# Side-chain replacements in a nanobody against RelE

The target is the bacterial addiction module toxin RelE.

Target sequence: MRVFVNKQFRRFSNENAISDDSLCKAVHEISIGLIHANLGGGIYKQRIARKGQGKSGGFRTIIFFKAHKTAFFILGFAKNAQDNLERNEVAGLKDLAGRMLSYDEKIIAIAVKDGALEEISCEQDVS

Starting nanobody (both chains numbered sequentially): QVQLVESGGGLVQAGGSLRLSCAASGIILSKYRVAWYRQDPGKQRALVARIGTEGTLKYDDSVKGRFTISRDNAKNTVHLQMNSLKPEDTAVYYCNANNIVQGLQYWGQGTQVTVSS

Backbone model:
Amino acid sequence: MRVFVNKQFRRFSNENAISDDSLCKAVHEISIGLIHANLGGGIYKQRIARKGQGKSGGFRTIIFFKAHKTAFFILGFAKNAQDNLERNEVAGLKDLAGRMLSYDEKIIAIAVKDGALEEISCEQDVS
Amino acid sequence: QVQLVESGGGLVQAGGSLRLSCAASGIILSKYRVAWYRQDPGKQRALVARIGTEGTLKYDDSVKGRFTISRDNAKNTVHLQMNSLKPEDTAVYYCNANNIVQGLQYWGQGTQVTVSS
Repeated sequence: MRVFVNKQFRRFSNENAISDDSLCKAVHEISIGLIHANLGGGIYKQRIARKGQGKSGGFRTIIFFKAHKTAFFILGFAKNAQDNLERNEVAGLKDLAGRMLSYDEKIIAIAVKDGALEEISCEQDVS
Repeated sequence: QVQLVESGGGLVQAGGSLRLSCAASGIILSKYRVAWYRQDPGKQRALVARIGTEGTLKYDDSVKGRFTISRDNAKNTVHLQMNSLKPEDTAVYYCNANNIVQGLQYWGQGTQVTVSS
């Protein structure tokens, strides 16, 4: 499973001190069926716990996920954000997910080289 | 090249009205969440009003019933009608356009609003 962040999400994660380990845990949760919200089309809205273990309701993220292949972190919100996604925004995200989840290795490599995506190292450990 | 240009600010007596405009070039504003923010000296910018891509409205409590945000898609502009102005409304007002799907955000240069008592 390969995990990526886009530029706007990396900015969000840095601004909110969200570690890559927390991002990897969110992808793992999706992979084992611990899903907060499924928006369809491979799009998931998942909670990232706030620093200080055991706290709930920290941040919410939009993740494009394809099992056994790729995960892309696209957007983040603080818990108290008053912004809900509008219907046409969800439609736009579904169109984007359809394209991004179909990327082959060549397209991904170009996106990483250009800085549009950053690959993060997630522990592939089996428990 | 993307540009947001605010206009319509100025000096007005308390109880008066102003209409701010935000005109865009290089982007289509109807694809963006558009907001007006205000900035007081020494403070962070604060949301005043926002209009979503499907017309969802959000207002700061202090301006509800007095301010109205609207779109004019034919002119690629967004407006803030400011009625019943108070001295407390004095600030620099900024236009912000945000496309959260594409991760694109732009700011205008700001327009001064001054409300005299």

Every structure and effect described here is a prediction, and none rests on a binding measurement.

1. With V101I and G103S in CDR3, predicted binding is weaker than for the starting design. The nanobody's Val101 lies against target helix residues Glu89, Gly92 and Leu93, whereas the longer isoleucine loses Gly92. Ser103 adds a hydrogen bond to the target's Gln8, which apparently does not compensate. The starting design remains the running best.

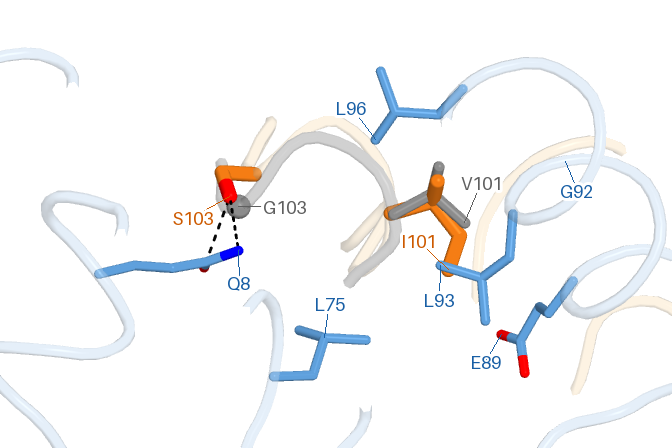
V101I and G103S near target Gln8, Glu89, Gly92 and Leu93, with old side chains gray, new ones orange and target residues blue. Only one of the repeated predictions is pictured each time, with dashes for its possible hydrogen bonds; the discussion ignores those that don't recur across predictions.

2. Combining R33N in CDR1 with E54R in CDR2 is predicted to be strongly deleterious. In the running best, Arg33 forms salt bridges with the target's Asp83 and Glu89 and hydrogen bonds to the Asn84 backbone, while Glu54 lies along target residues Glu86 to Asn88. Asparagine lacks arginine's charge and reach, but the mutant cannot be placed reliably, so the cause is uncertain.

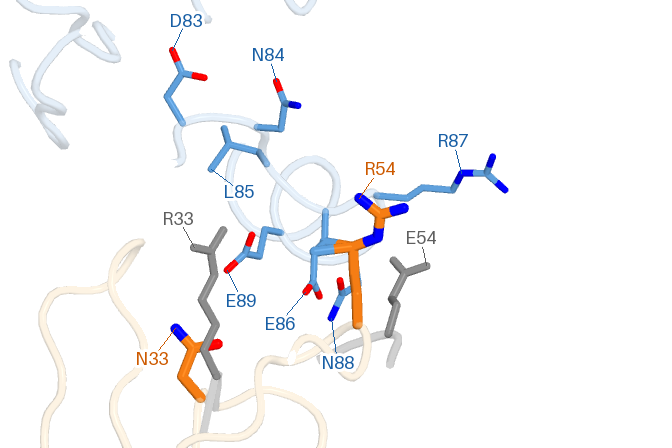
R33N and E54R beside target residues Asp83 to Glu89.

3. R33I with G55D is expected to reduce affinity sharply. No dependable bound arrangement emerges. Isoleucine cannot form the salt bridges of Arg33, and aspartate puts a negative charge where CDR2's Gly55 grazes the target's acidic Glu86. Either could be responsible.

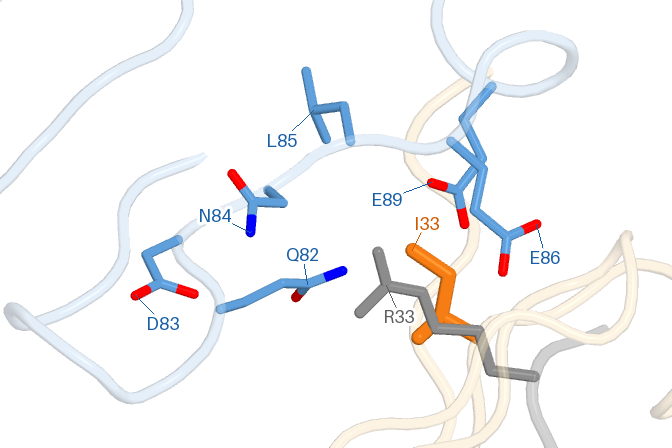
R33I near target Asp83, Asn84 and Glu89.

4. The modelled interface deteriorates greatly with R33H and K58R, leaving the binding mode unresolved. Arginine preserves the charge of CDR2's Lys58, which rests against the target's Gln82. Histidine is shorter than Arg33 and mostly uncharged at neutral pH, making lost salt bridges the likelier explanation.

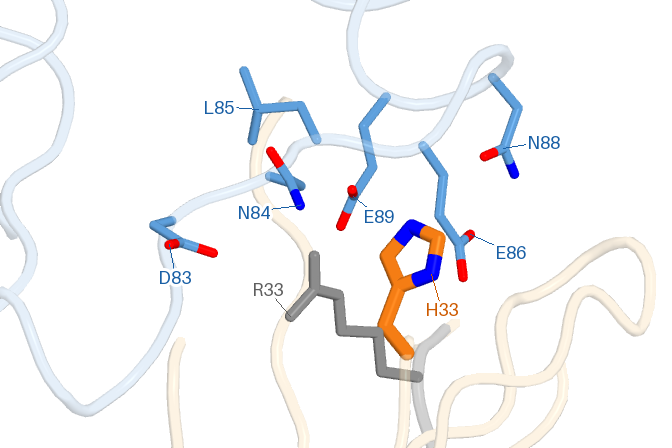
R33H near target Asp83, Asn84 and Glu89.

5. With G55N and K58L, both in CDR2, predicted binding is stronger. Asn55 only brushes the target's Glu86, as glycine did, and Leu58 trades lysine's contact with Gln82 for a light touch on Ala81 in the target loop. These contacts do not explain the gain. Both replacements are carried forward in the new running best.

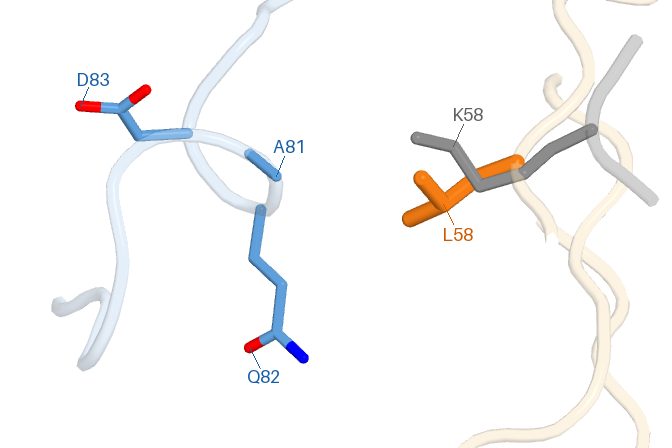
K58L beside target Ala81, Gln82 and Asp83.

6. R50E and T53V in CDR2 are predicted to be highly deleterious. Val53 keeps the backbone hydrogen bond to the target's Glu86 but, lacking threonine's hydroxyl, loses the side-chain bonds to Glu86 and Asn88. Position 50 makes little contact before or after, though glutamate may be unwelcome near this acidic loop. The nanobody's Ile100 also loses its backbone bond to the target's Gln8.

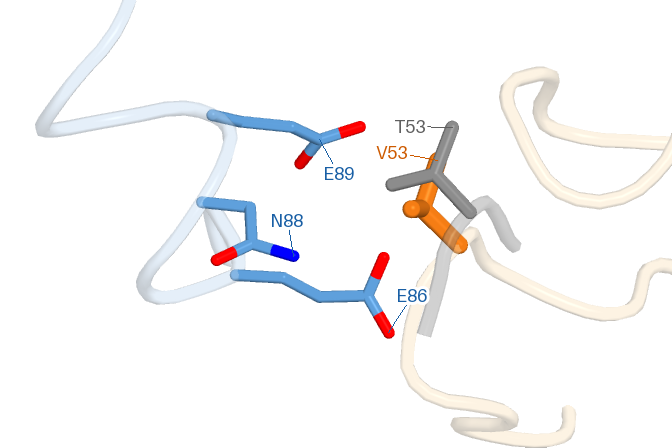
T53V beside target Glu86, Asn88 and Glu89.

7. For E54N in CDR2 and Q105Y in CDR3, predicted binding is much reduced. Asn54 still touches the target's Glu86 but gives up Glu54's hydrogen bonds to Glu86 and the Asn88 backbone, and nearby Thr56 loses its own bonds to Glu86. Tyr105 gains only a glancing contact with the target's Arg11. The nanobody's Arg33 and Arg50 pick up salt bridges to Asp83, which seemingly cannot offset the loosened CDR2 network.

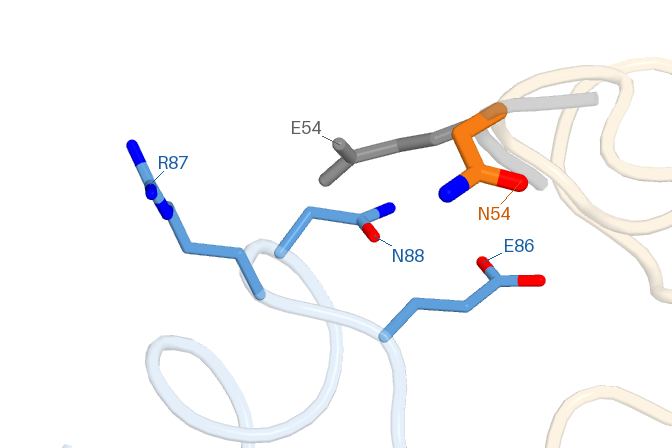
E54N beside target Glu86, Arg87 and Asn88.

8. G52F in CDR2 with N98H in CDR3 is expected to reduce affinity. Gly52 only skims the target's Glu86, whereas phenylalanine settles against Glu89, Gly92 and Leu93 as the nanobody shifts position. His98 hydrogen bonds to the target's Gln8, and new bonds form to Gln82, but the nanobody's Thr53 loses its bonds to Glu86 and Asn88. The bulky ring probably gains its contacts at the expense of that network.

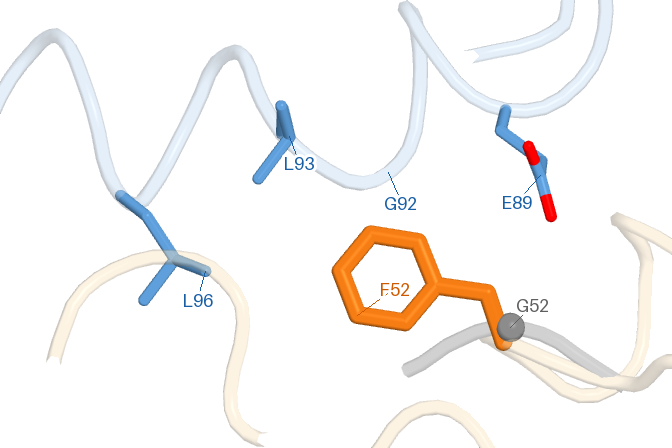
G52F near target Glu89, Gly92, Leu93 and Leu96, with the old binder laid onto the new pose.

9. Predicted binding is far weaker with I100M and V101Y at the tip of CDR3. In the running best, Ile100 lies against the target's strand residue Leu75 and against Glu89, while Val101 meets the helix at Gly92 and Leu93. The mutant has no trustworthy placement. A flexible methionine and a large tyrosine may fit this surface less well than compact, branched side chains.

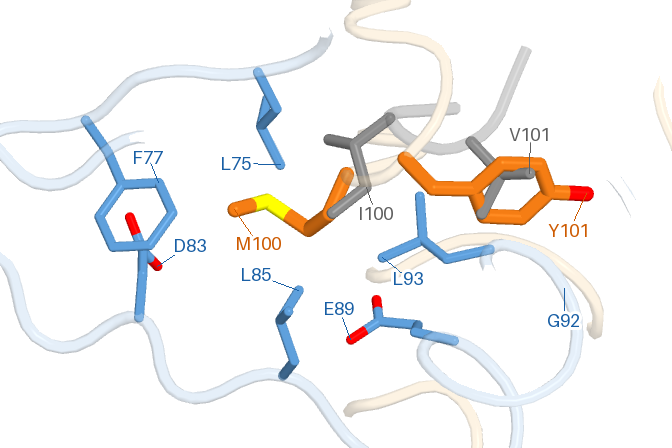
I100M and V101Y near target Leu75, Glu89, Gly92 and Leu93.

10. Under T53D and N98Q, the modelled interface deteriorates markedly. Asp53 retains the backbone bond to the target's Glu86 and a bond to Asn88, but brings its negative charge close to Glu86 and Glu89. The nanobody's Glu54 now also sits near the charge of Glu86, and Thr56 loses its backbone bond to that residue. Repulsion plausibly outweighs the new hydrogen bond from Gln98 to the target's Gln8.

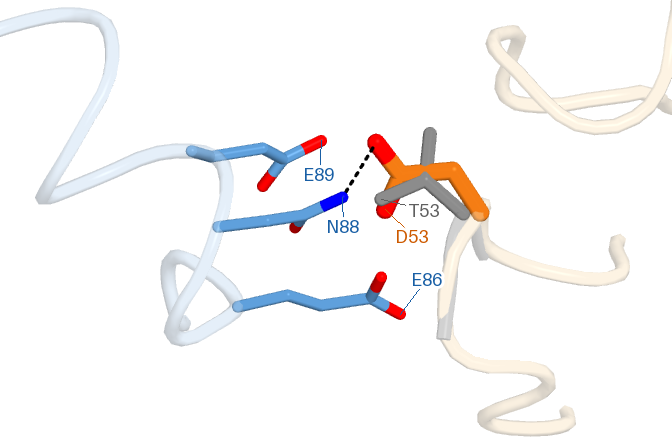
T53D beside target Glu86, Asn88 and Glu89.

11. R33L with N55Q is predicted to be severely deleterious. In the running best, Arg33 binds the target's Glu89 and the Asn84 backbone, and leucine can reproduce neither interaction. Asn55 is only marginally in contact with Glu86, so suspicion falls on position 33, although the complex is too uncertain to read.

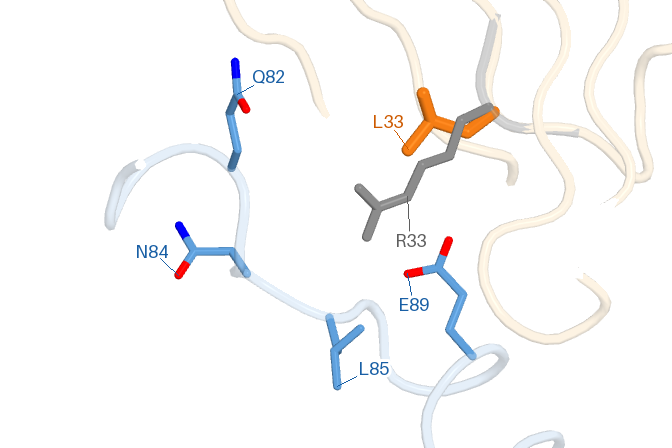
R33L near target Asn84 and Glu89, with the mutant laid onto the earlier design's pose.

12. With N98H and G103D in CDR3, predicted binding is much stronger. Both positions previously made only faint contact. His98 now rests against the target's Gln8 and hydrogen bonds to it. Asp103 nestles against Asn6, Lys7 and Gln8, bonds to the backbone of the latter two, and forms a salt bridge with Arg11. A carboxylate suits the start of a helix, where backbone NH groups lack partners, and this may explain much of the gain, though neither replacement is tested alone. Elsewhere, the nanobody's Asn55 gains a backbone bond to Glu86, Leu58 meets Gln82, Val101 exchanges Glu89 for Leu96, and Arg33 lets go of Asn84. This mutant becomes the running best, keeping both replacements.

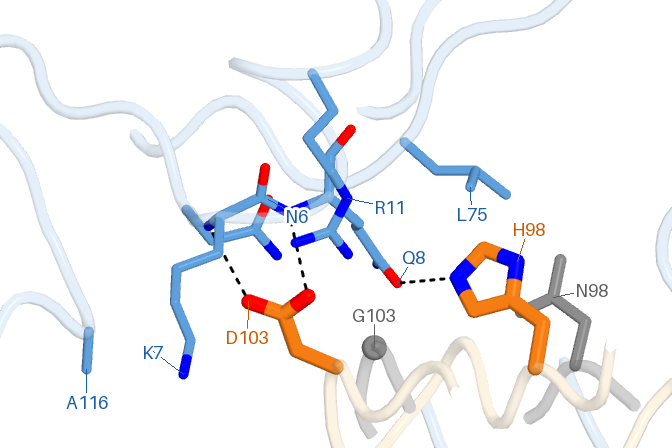
N98H and G103D beside target Asn6, Lys7, Gln8 and Arg11.

13. R33H and E54D are expected to reduce affinity greatly. The mutant's position on the target is unresolved. Histidine is a poor substitute in the salt bridge from Arg33 to Glu89, and aspartate, though it keeps the charge of Glu54, may be too short to reach the target's Asn88 backbone.

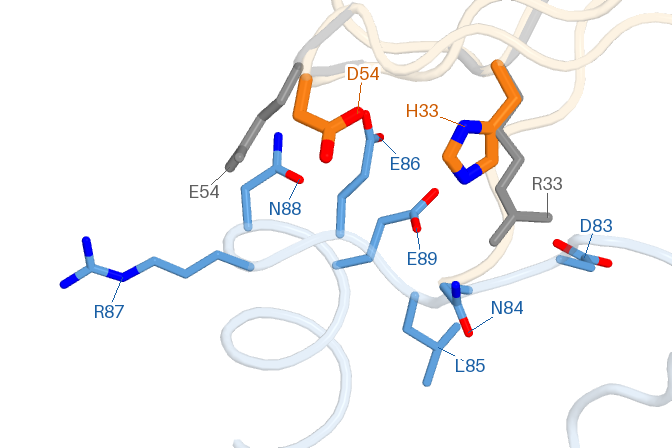
R33H and E54D near target Glu86, Asn88 and Glu89, with the mutant laid onto the earlier design's pose.

14. For E54Q with D103I, predicted binding is substantially reduced. Ile103 finds contacts with the target's Gln8, Ile74 and Leu96 but forfeits aspartate's backbone bonds and its salt bridge to Arg11. Gln54 loses the bond to the Asn88 backbone. The nanobody shifts, and Asn55 and Thr56 lose their backbone bonds to the target's Glu86. Hydrophobic contact appears to be a poor exchange for these polar anchors.

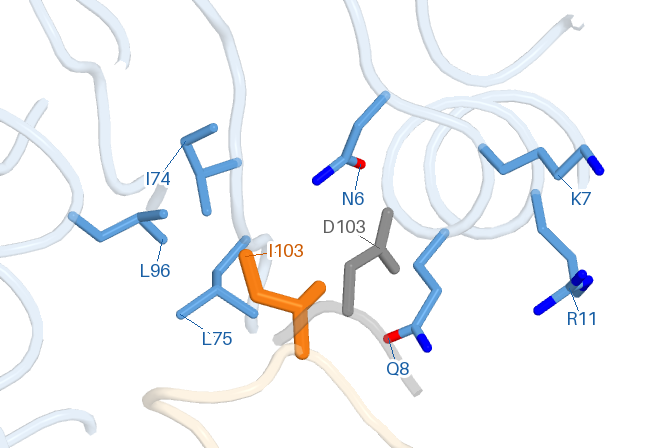
D103I among target Asn6, Lys7, Gln8, Arg11, Ile74 and Leu96.

15. Introducing R33Y and T53Y makes predicted binding far weaker, and no reliable complex results. Tyrosine cannot supply the charge with which Arg33 pairs with the target's Glu89. At position 53, its hydroxyl lies much farther from the backbone than threonine's, probably too far out to bond with Glu86 and Asn88.

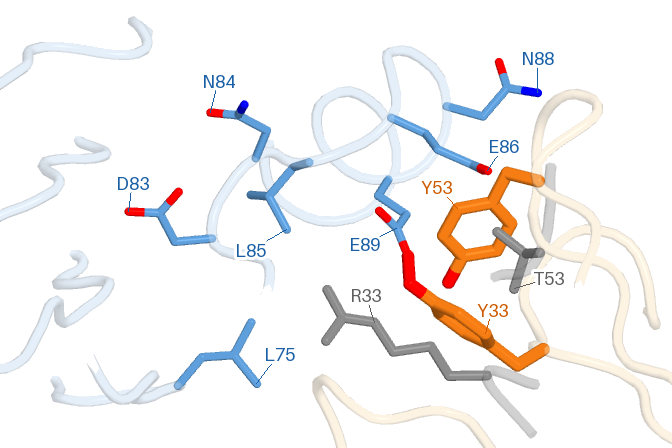
R33Y and T53Y near target Glu86, Asn88 and Glu89.

16. The pair R33H and D103N is predicted to be strongly deleterious. It removes the charges behind the salt bridges from Arg33 to the target's Glu89 and from Asp103 to its Arg11. The binding mode becomes uncertain, as in every mutant lacking Arg33, so the result says little about asparagine at 103.

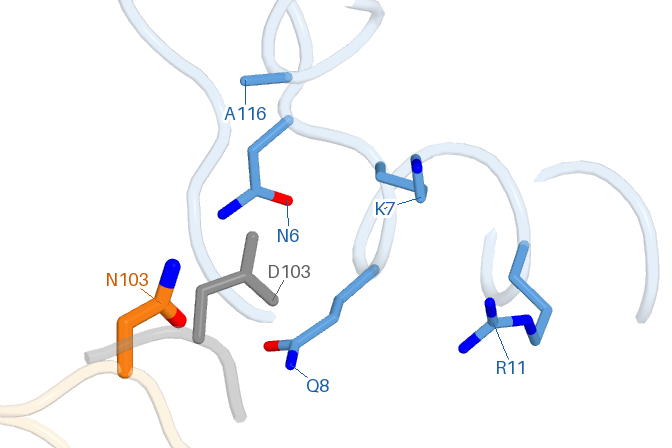
D103N near target Asn6, Lys7, Gln8 and Arg11.

17. With G52Y and Q105D, the modelled interface deteriorates sharply. Tyr52 presses against the target's Glu86, while the nanobody's Asn55 and Thr56 lose their backbone bonds to that residue. Asp105 makes no lasting contact, where glutamine brushed Arg11. As with phenylalanine, a ring at position 52 seems to disturb CDR2's hold on the target loop.

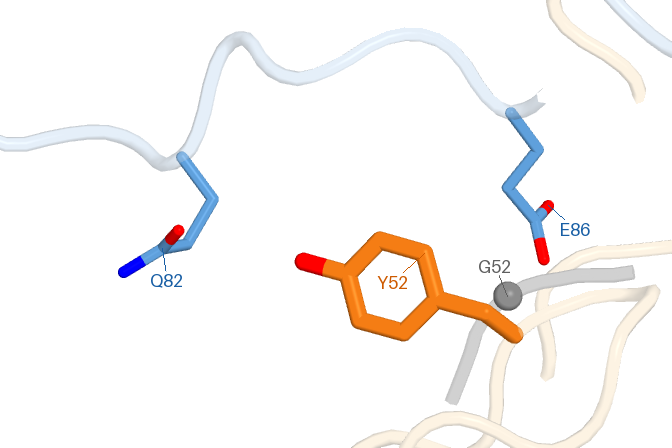
G52Y beside target Gln82 and Glu86.

18. L58E with Q105M is predicted to be roughly neutral. Glu58 keeps leucine's contact with the target's Gln82 and adds a hydrogen bond to its backbone. Met105 lies more closely against the target's Arg11, while the nanobody's Val101 loses Leu96. These small changes may cancel, and the running best stands.

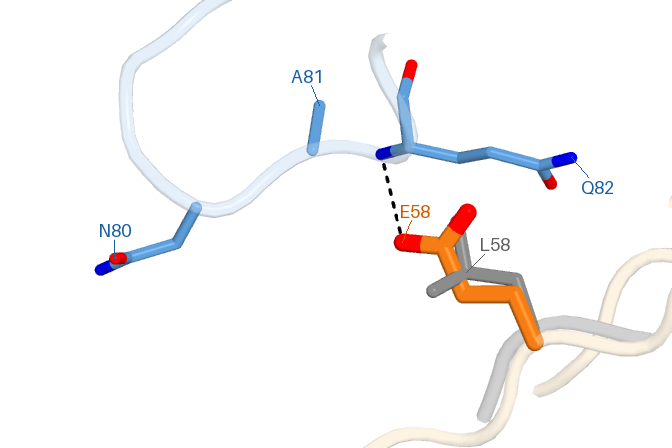
L58E beside target Asn80, Ala81 and Gln82.

The best design overall is mutant 12, carrying G55N, K58L, N98H and G103D. Its interface is modelled with confidence, and its predicted binding is far stronger than that of the starting nanobody.

Final sequence: QVQLVESGGGLVQAGGSLRLSCAASGIILSKYRVAWYRQDPGKQRALVARIGTENTLLYDDSVKGRFTISRDNAKNTVHLQMNSLKPEDTAVYYCNAHNIVQDLQYWGQGTQVTVSS

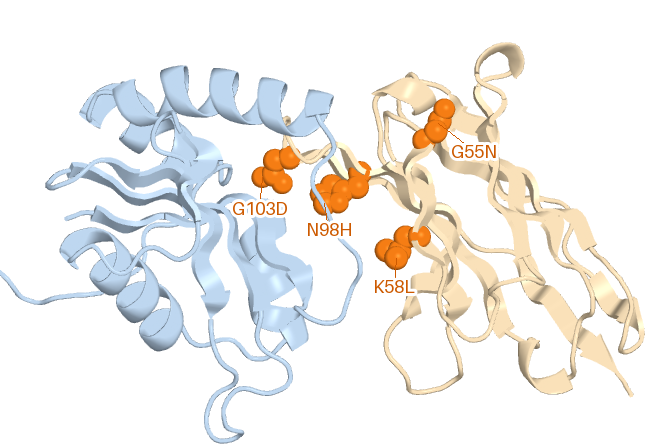
The final complex, with the target pale blue, the binder pale orange and side chains that differ from the start as orange spheres.

Because the replacements come in pairs, lessons about single positions are inferences. Against the acidic stretch of RelE, the predictions favor arginine at nanobody position 33 to pair with Glu89. They also favor a CDR2 that holds the target's Glu86 and Asn88 through hydrogen bonds, with glycine at 52, threonine at 53 and 56, glutamate at 54 and asparagine at 55. Position 58 appears to tolerate either leucine or glutamate.

In CDR3, the predictions favor compact hydrophobic side chains, Ile100 and Val101, against the target's Leu75 and the helix bearing Gly92, Leu93 and Leu96. His98 suits the target's Gln8, and Asp103 engages both Arg11 and the backbone of Lys7 and Gln8. They disfavor removing Arg33, placing aromatic rings at 52, putting an acid or a hydrophobic residue at 53, enlarging Val101, and trading the polar bonds of Glu54 or Asp103 for other contacts.